The target is enterobactin synthase component D from Sulfitobacter, and the sequence shown may cover just one domain.

Target sequence: MENHVPQFFEPQGTPVPAVLVLDDLGEATPRAKTGAAKRAHIIRTAQRRLGVPEIPITSGSAGDPVWPKTHRGSLSHSGSKTVCLLAKGNEWDWGVDIEGYADTEAVQSISSEAMGTSERSILAQADDKGHFCALVFSGKESFFKAAFPRVGRVFGFEALRLLAAPSSGQMSFVTAIPLAPSLPRGTKVTVRYIQMQDAIITWTALQAVSRSSLAR

Starting nanobody: QVQLVESGGGLVQPGGSLRLSCAASGFSFGSAPMTWVRQAPGKGPEWIADIRFSTADNRDDSTKGRFTISRDNAKNTLYLQMTSLKPEDTALYYCTAAPHSTFDGDSGFVYRGPGTQVTVSS

Co-folded model of the target and the binder:
Amino acid sequence: MENHVPQFFEPQGTPVPAVLVLDDLGEATPRAKTGAAKRAHIIRTAQRRLGVPEIPITSGSAGDPVWPKTHRGSLSHSGSKTVCLLAKGNEWDWGVDIEGYADTEAVQSISSEAMGTSERSILAQADDKGHFCALVFSGKESFFKAAFPRVGRVFGFEALRLLAAPSSGQMSFVTAIPLAPSLPRGTKVTVRYIQMQDAIITWTALQAVSRSSLAR
Amino acid sequence: QVQLVESGGGLVQPGGSLRLSCAASGFSFGSAPMTWVRQAPGKGPEWIADIRFSTADNRDDSTKGRFTISRDNAKNTLYLQMTSLKPEDTALYYCTAAPHSTFDGDSGFVYRGPGTQVTVSS
Repeated sequence: MENHVPQFFEPQGTPVPAVLVLDDLGEATPRAKTGAAKRAHIIRTAQRRLGVPEIPITSGSAGDPVWPKTHRGSLSHSGSKTVCLLAKGNEWDWGVDIEGYADTEAVQSISSEAMGTSERSILAQADDKGHFCALVFSGKESFFKAAFPRVGRVFGFEALRLLAAPSSGQMSFVTAIPLAPSLPRGTKVTVRYIQMQDAIITWTALQAVSRSSLAR
Repeated sequence: QVQLVESGGGLVQPGGSLRLSCAASGFSFGSAPMTWVRQAPGKGPEWIADIRFSTADNRDDSTKGRFTISRDNAKNTLYLQMTSLKPEDTALYYCTAAPHSTFDGDSGFVYRGPGTQVTVSS
């Protein structure tokens, strides 16, 4: 029995038609073992499912995908799992992230390196600290990916602050520093998530800004 | 600011062992995904292994079971323990760090060091 069939999810809260594709090869066959082949396959699968042109997606100088006018998305991997979020049009910048649940060492690292005092206070009250840390860490990673096209530089986890415990498949964050003209301090950011038995997937979207600043 | 410096390479006979080190600074080391990559002359880069927190994952079948990635957060140092070295392991070995997860699976925005040469020759 072949178990390499990808799973499809309808991501909640997307402003345009989107698909989320999860591929978990487990003990991958020799033909699917390279990262480039896995990337190309999941992108083409997502393009086919979404009904957009099946074209190769290259990487920019920062390693970020270079999307055409017809669609944009985001990719992530963790262990044997790869996820691709793809959405129609070019009106939104997307971020997706997949993470395993955090063990004790990861909870300590995330708490000390990726959280501020208010977030650690919420963590202290969490029933499952490994799940909480995975969600918050992954949410900040999803935001980073969505924000990178307009910010254009690496920024730390202190740039985003969780406002309340995750619930109902979403997390509410606020920007804690100015990141770009369209992302001043205090900008509200919603990150959505699904939880699986051994991993979580988070995603977010930011409305794209004009690329033609010289038109002014 | 971000700096990665590899060491521990050199000339070794087939069957030998080496331990590579990657000293890191300028970013949150304990939460950053890190990798070892090698590149032999005339070939593209090969991802050997990555580590996220304490969880290691070997990406390259040819080194699986022989090479082990690890890290010491107190020393901000990433390691690659290599055993049973073969002539085909001859390459430039370098580490990478992604202060955030990579943008597109196994490729993405990373910092890399200059690398350390490993030569396996009889």

The site spans helices, strands and loops. It includes a polar stretch around S76 and H77, acidic residues such as D103, E113 and E141, and hydrophobic surface at I110, F137 and V154.

All structures and outcomes here are computed, and none was measured. Numbering runs sequentially along each chain, with no antibody scheme. Each step is compared with the parent sequence, the best design so far.

## Step 1: F53R/D106Q

What happens with arginine in CDR2 and glutamine in CDR3?

Prediction: F53R/D106Q scores far below the parent sequence and is dropped. F53 lay against target A106, S109, I110 and F137, and D106 against target G35. The variant cannot be placed reliably. A charge may suit the mostly hydrophobic patch poorly, but neither change is isolated.

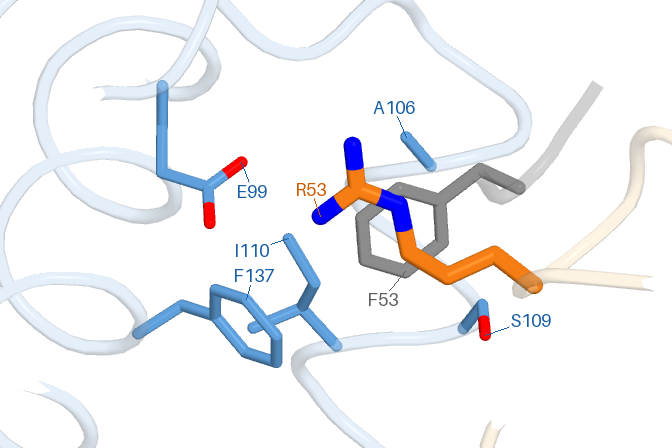
F53R near target I110 and F137, with the old side chain gray, the new one orange and target residues blue. Here and below, any dashes link polar atoms that lie close in one sampled model; a bond that most other predictions lack is treated as absent in the text.

## Step 2: S31T

Does one extra methyl group in CDR1 matter?

Prediction: S31T is a predicted gain and is kept. Serine hydrogen-bonded to target E113 and touched F137. Threonine retains the backbone bond and also fits against target S109 and I110, probably filling the space better.

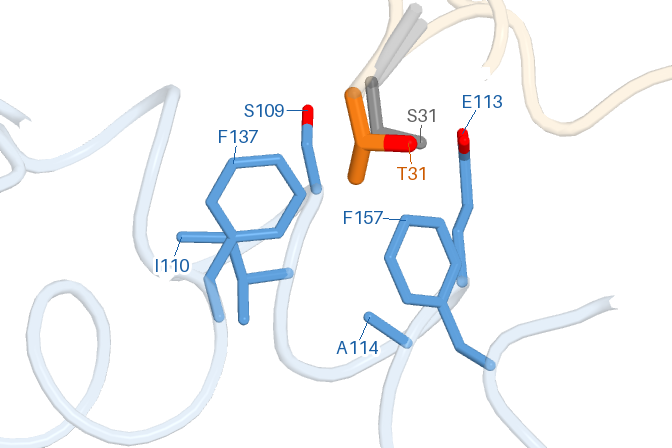
S31T beside target S109, I110, E113 and F137.

## Step 3: G105L

What if a CDR3 glycine becomes leucine?

Prediction: G105L scores about level and is not kept. A backbone hydrogen bond to target H77 gives way to packing against the same residue, perhaps an even trade.

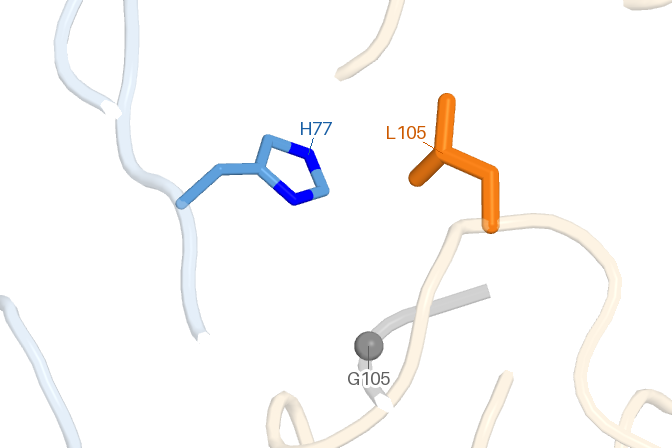
G105L at target H77, with the old binder overlaid on the new pose.

## Step 4: F29L/D106T

How do leucine in CDR1 and threonine in CDR3 fare?

Prediction: F29L/D106T brings a large predicted loss and is discarded. F29 only grazed target E113, as D106 did target G35, A36 and H77. Such faint contacts don't explain the loss, and the variant has no dependable pose.

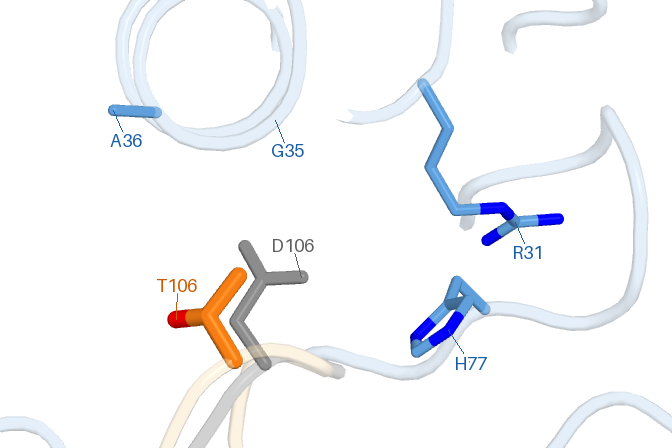
D106T near target G35, A36 and H77.

## Step 5: R59S/P99K

What comes of removing a positive charge from CDR2 and adding one to CDR3?

Prediction: R59S/P99K scores above the parent sequence and replaces it. Proline merely brushed target F157, whereas lysine rests against target V154. Binder position 59 stays peripheral. The pose also shifts, pairing binder D57 with target R31, so neither change can take sole credit.

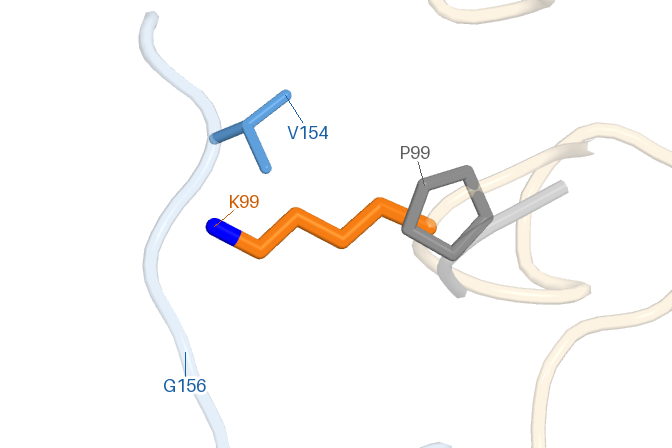
P99K beside target V154 and G156.

## Step 6: D50S/S54Y

How does CDR2 respond to one less acid and one more ring?

Prediction: D50S/S54Y scores far below the parent sequence, which stays. Binder position 50 loses its hydrogen bond to target H77, while position 54 switches from target G100 to E105. Either could be costly.

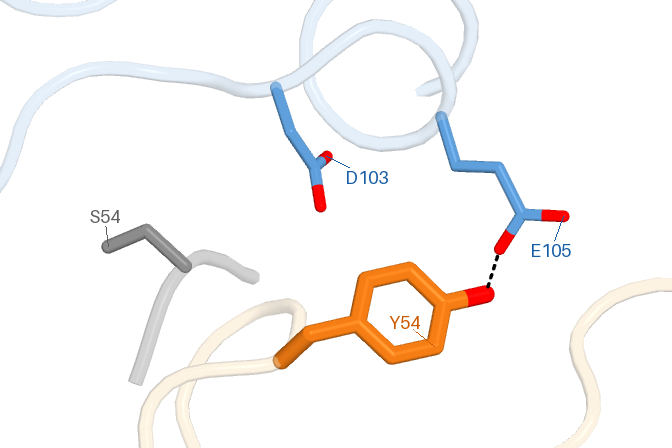
S54Y near target D103 and E105, with the old binder overlaid on the new pose.

## Step 7: F53L/D57Y

What if CDR2 gives up one ring and acquires another?

Prediction: F53L/D57Y yields a predicted gain, and both carry forward. The smaller leucine still covers target A106, I110 and F137. Tyrosine trades the salt bridge to target R31 for a hydrogen bond to T29 and added contact with S80. Binder S54 also bonds to target D103, so the benefit may be spread across the loop.

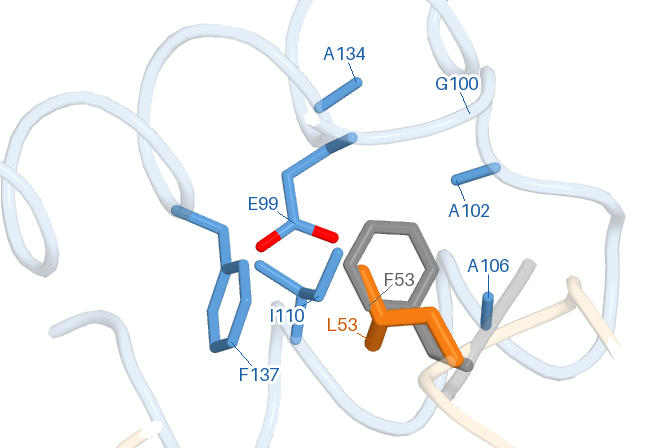
F53L against target A106, I110 and F137.

## Step 8: S54Y

What does tyrosine at CDR2 position 54 do alone?

Prediction: S54Y causes a large predicted loss and is rejected. Serine hydrogen-bonded to both the backbone and side chain of target D103. Tyrosine instead leans on target E105 and A106, apparently too long to put its hydroxyl in the same place.

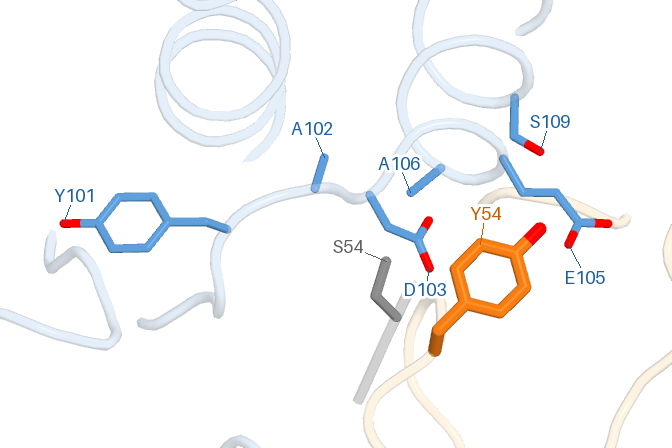
S54Y among target D103, E105 and A106.

## Step 9: T31K/S101K

How does the site take lysines in CDR1 and CDR3?

Prediction: T31K/S101K scores far below the parent sequence and is dropped. T31 nestled among target S109, I110, E113 and F137, while S101 bonded to target D97 and E141. No trustworthy pose emerges, so nearby acids are evidently no guarantee that lysine fits. Crowding at binder position 31 is one possible cause.

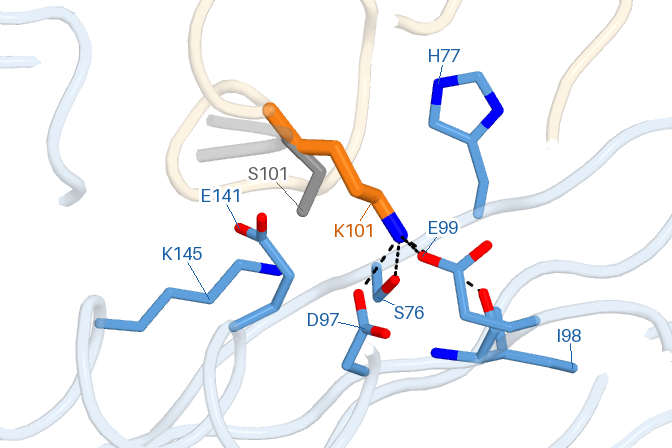
S101K near target D97, E99, E141 and K145.

## Step 10: P33Y/S101E

What about tyrosine in CDR1 and glutamate in CDR3?

Prediction: P33Y/S101E is a predicted gain and becomes the parent sequence. Proline had no stable contact, but tyrosine touches and hydrogen-bonds to target H77. Glutamate exchanges serine's bonds for ones to target S76 and H77, plus a salt bridge to K145. Together these seem to outweigh its closeness to the like charge of target D97.

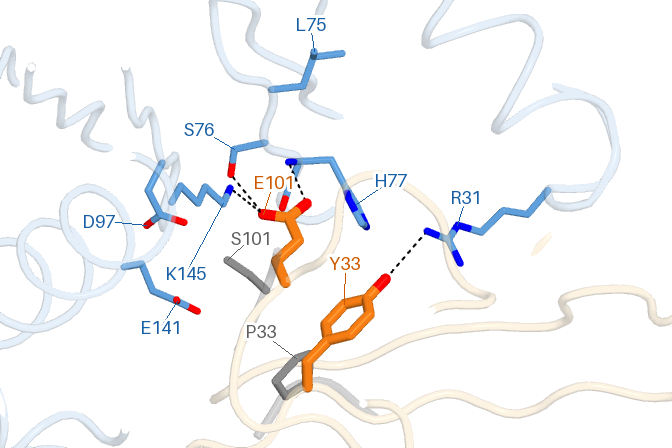
S101E and P33Y around target S76, H77, D97 and K145.

## Step 11: G30L

Does a side chain at CDR1 position 30 make a difference?

Prediction: G30L leaves the result about unchanged, so glycine stays. Leucine keeps the backbone bond to target E113 and adds packing there and at S109. Binder T31 loses touch with target I110, which may offset that.

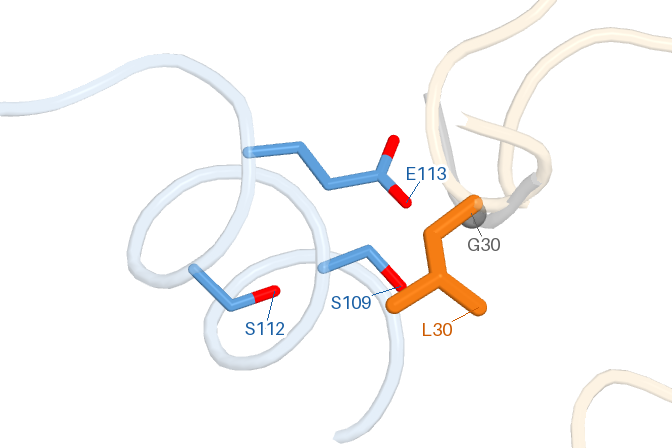
G30L beside target S109, S112 and E113.

## Step 12: Y33F/F103D

What if CDR1 sheds a hydroxyl and a CDR3 ring becomes an acid?

Prediction: Y33F/F103D roughly ties and is not adopted. F33 still meets target H77, without the hydrogen bond. Binder D103 retains target P65 and L75 but lets go of R39, I43, S59 and D64. Both the hydroxyl and the ring appear dispensable.

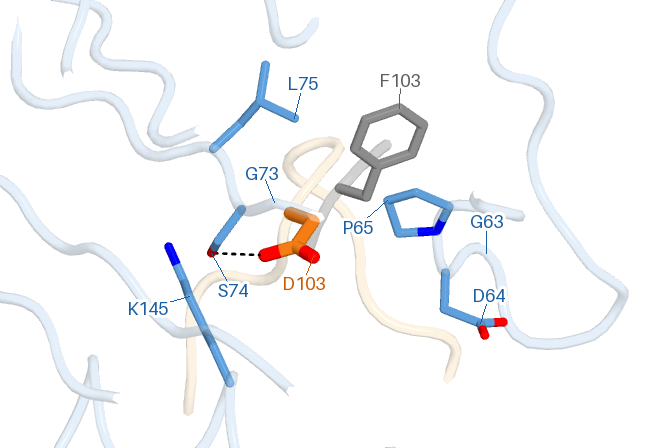
Binder F103D near target D64, P65 and L75.

## Step 13: T55Y/E101R

How does a CDR2 tyrosine fare alongside a charge reversal in CDR3?

Prediction: T55Y/E101R scores on a par with the parent sequence, which stands. Tyrosine reaches target G100 and the Y101 backbone, where threonine made little contact. Arginine loses the salt bridge to target K145 but still bonds to the H77 backbone. That bridge seems optional, unless tyrosine compensates.

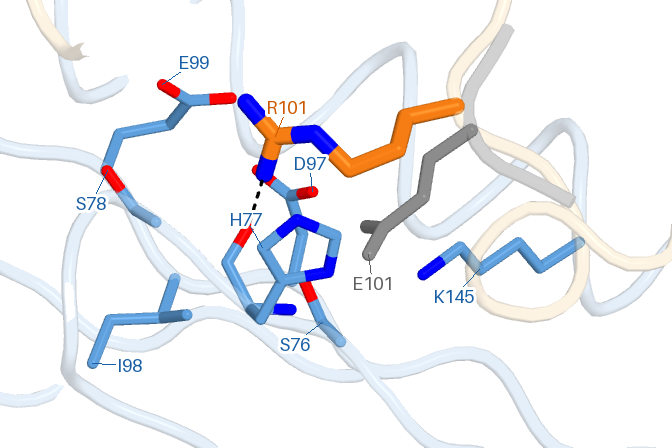
E101R among target H77, D97 and K145.

## Step 14: S54Y/F109L

What happens when the CDR2 tyrosine at 54 comes with a CDR3 leucine?

Prediction: S54Y/F109L gives a predicted loss and is set aside. Binder position 54 again leaves target D103 for E105, while leucine keeps target V154 but loses F148. Step 8 makes tyrosine the likelier cause.

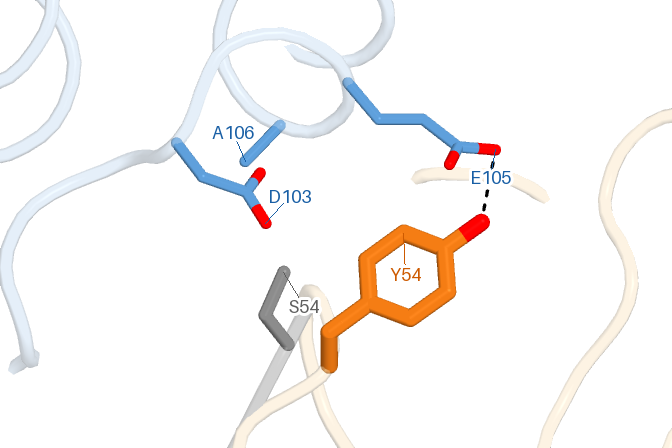
S54Y beside target D103, E105 and A106.

## Step 15: D50Y/H100N

What about a larger residue in CDR2 and a smaller one in CDR3?

Prediction: D50Y/H100N scores below the parent sequence and is not kept. Tyrosine replaces the hydrogen bond to target H77 with packing and a bond to the G79 backbone. Asparagine holds target E141 and F144 but loses F155 and F157. Binder E101 also ends up near target E99 and E141, so repulsion may contribute.

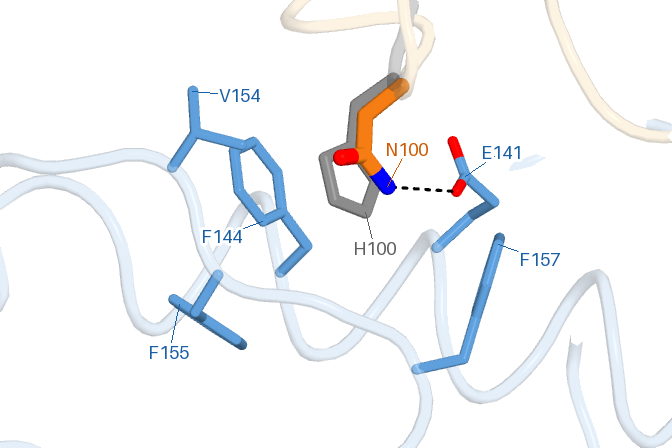
H100N among target E141, F144, F155 and F157.

## Step 16: L53F/Y57D

What does undoing step 7 in CDR2 do now?

Prediction: L53F/Y57D makes little difference, so L53 and Y57 remain. Phenylalanine covers the same target A106, I110 and F137. Aspartate gives up target S80 but forms a salt bridge with K38. The earlier advantage seems to depend on the surrounding sequence.

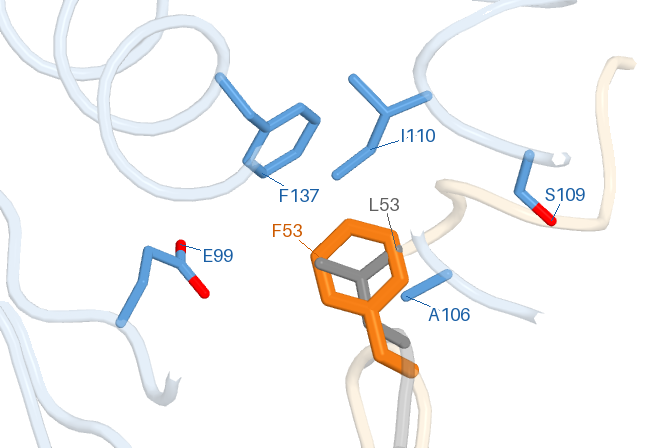
L53F against target A106, I110 and F137.

## Step 17: F103G

What if CDR3 position 103 has no side chain at all?

Prediction: F103G scores about the same and is not carried forward. Phenylalanine touched target R39, I43, S59, D64, P65 and L75, while glycine only skims the area. As in step 12, broad contact need not mean a large contribution.

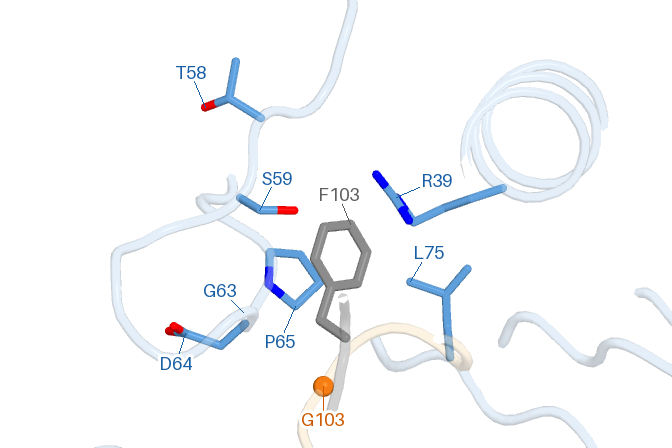
F103G near target R39, S59, P65 and L75.

## What the target wants

The best design comes from step 10. It carries S31T/P33Y/F53L/D57Y/R59S/P99K/S101E, scores far above the start and has a confidently predicted interface.

Final sequence: QVQLVESGGGLVQPGGSLRLSCAASGFSFGTAYMTWVRQAPGKGPEWIADIRLSTAYNSDDSTKGRFTISRDNAKNTLYLQMTSLKPEDTALYYCTAAKHETFDGDSGFVYRGPGTQVTVSS

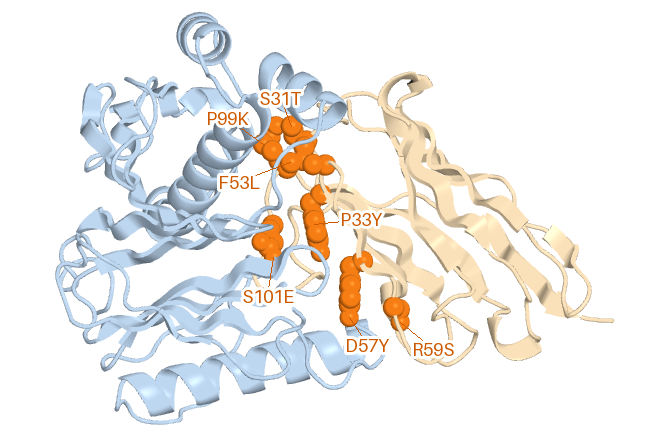
The final complex, with the target pale blue, the binder pale orange and side chains that differ from the start as orange spheres.

The predictions most clearly favor two compact side chains on the binder, each tested alone: threonine at 31, against target I110, E113 and F137, and serine at 54, bonded to target D103. They also favor a hydrophobic residue at binder position 53, either leucine or phenylalanine, over target A106, I110 and F137.

Paired changes give softer support to an aromatic at binder position 33 and aspartate at 50, both facing target H77. The same goes for binder K99 beside target V154, and binder H100 among target E141, F144 and F157. Binder position 101 can reach target H77 as glutamate or arginine, and positions 30, 57, 103 and 105 tolerate the alternatives tried.

The predictions argue against tyrosine at binder position 54, and against F53R/D106Q, F29L/D106T, T31K/S101K and D50Y/H100N, although which change in each pair is responsible remains unresolved.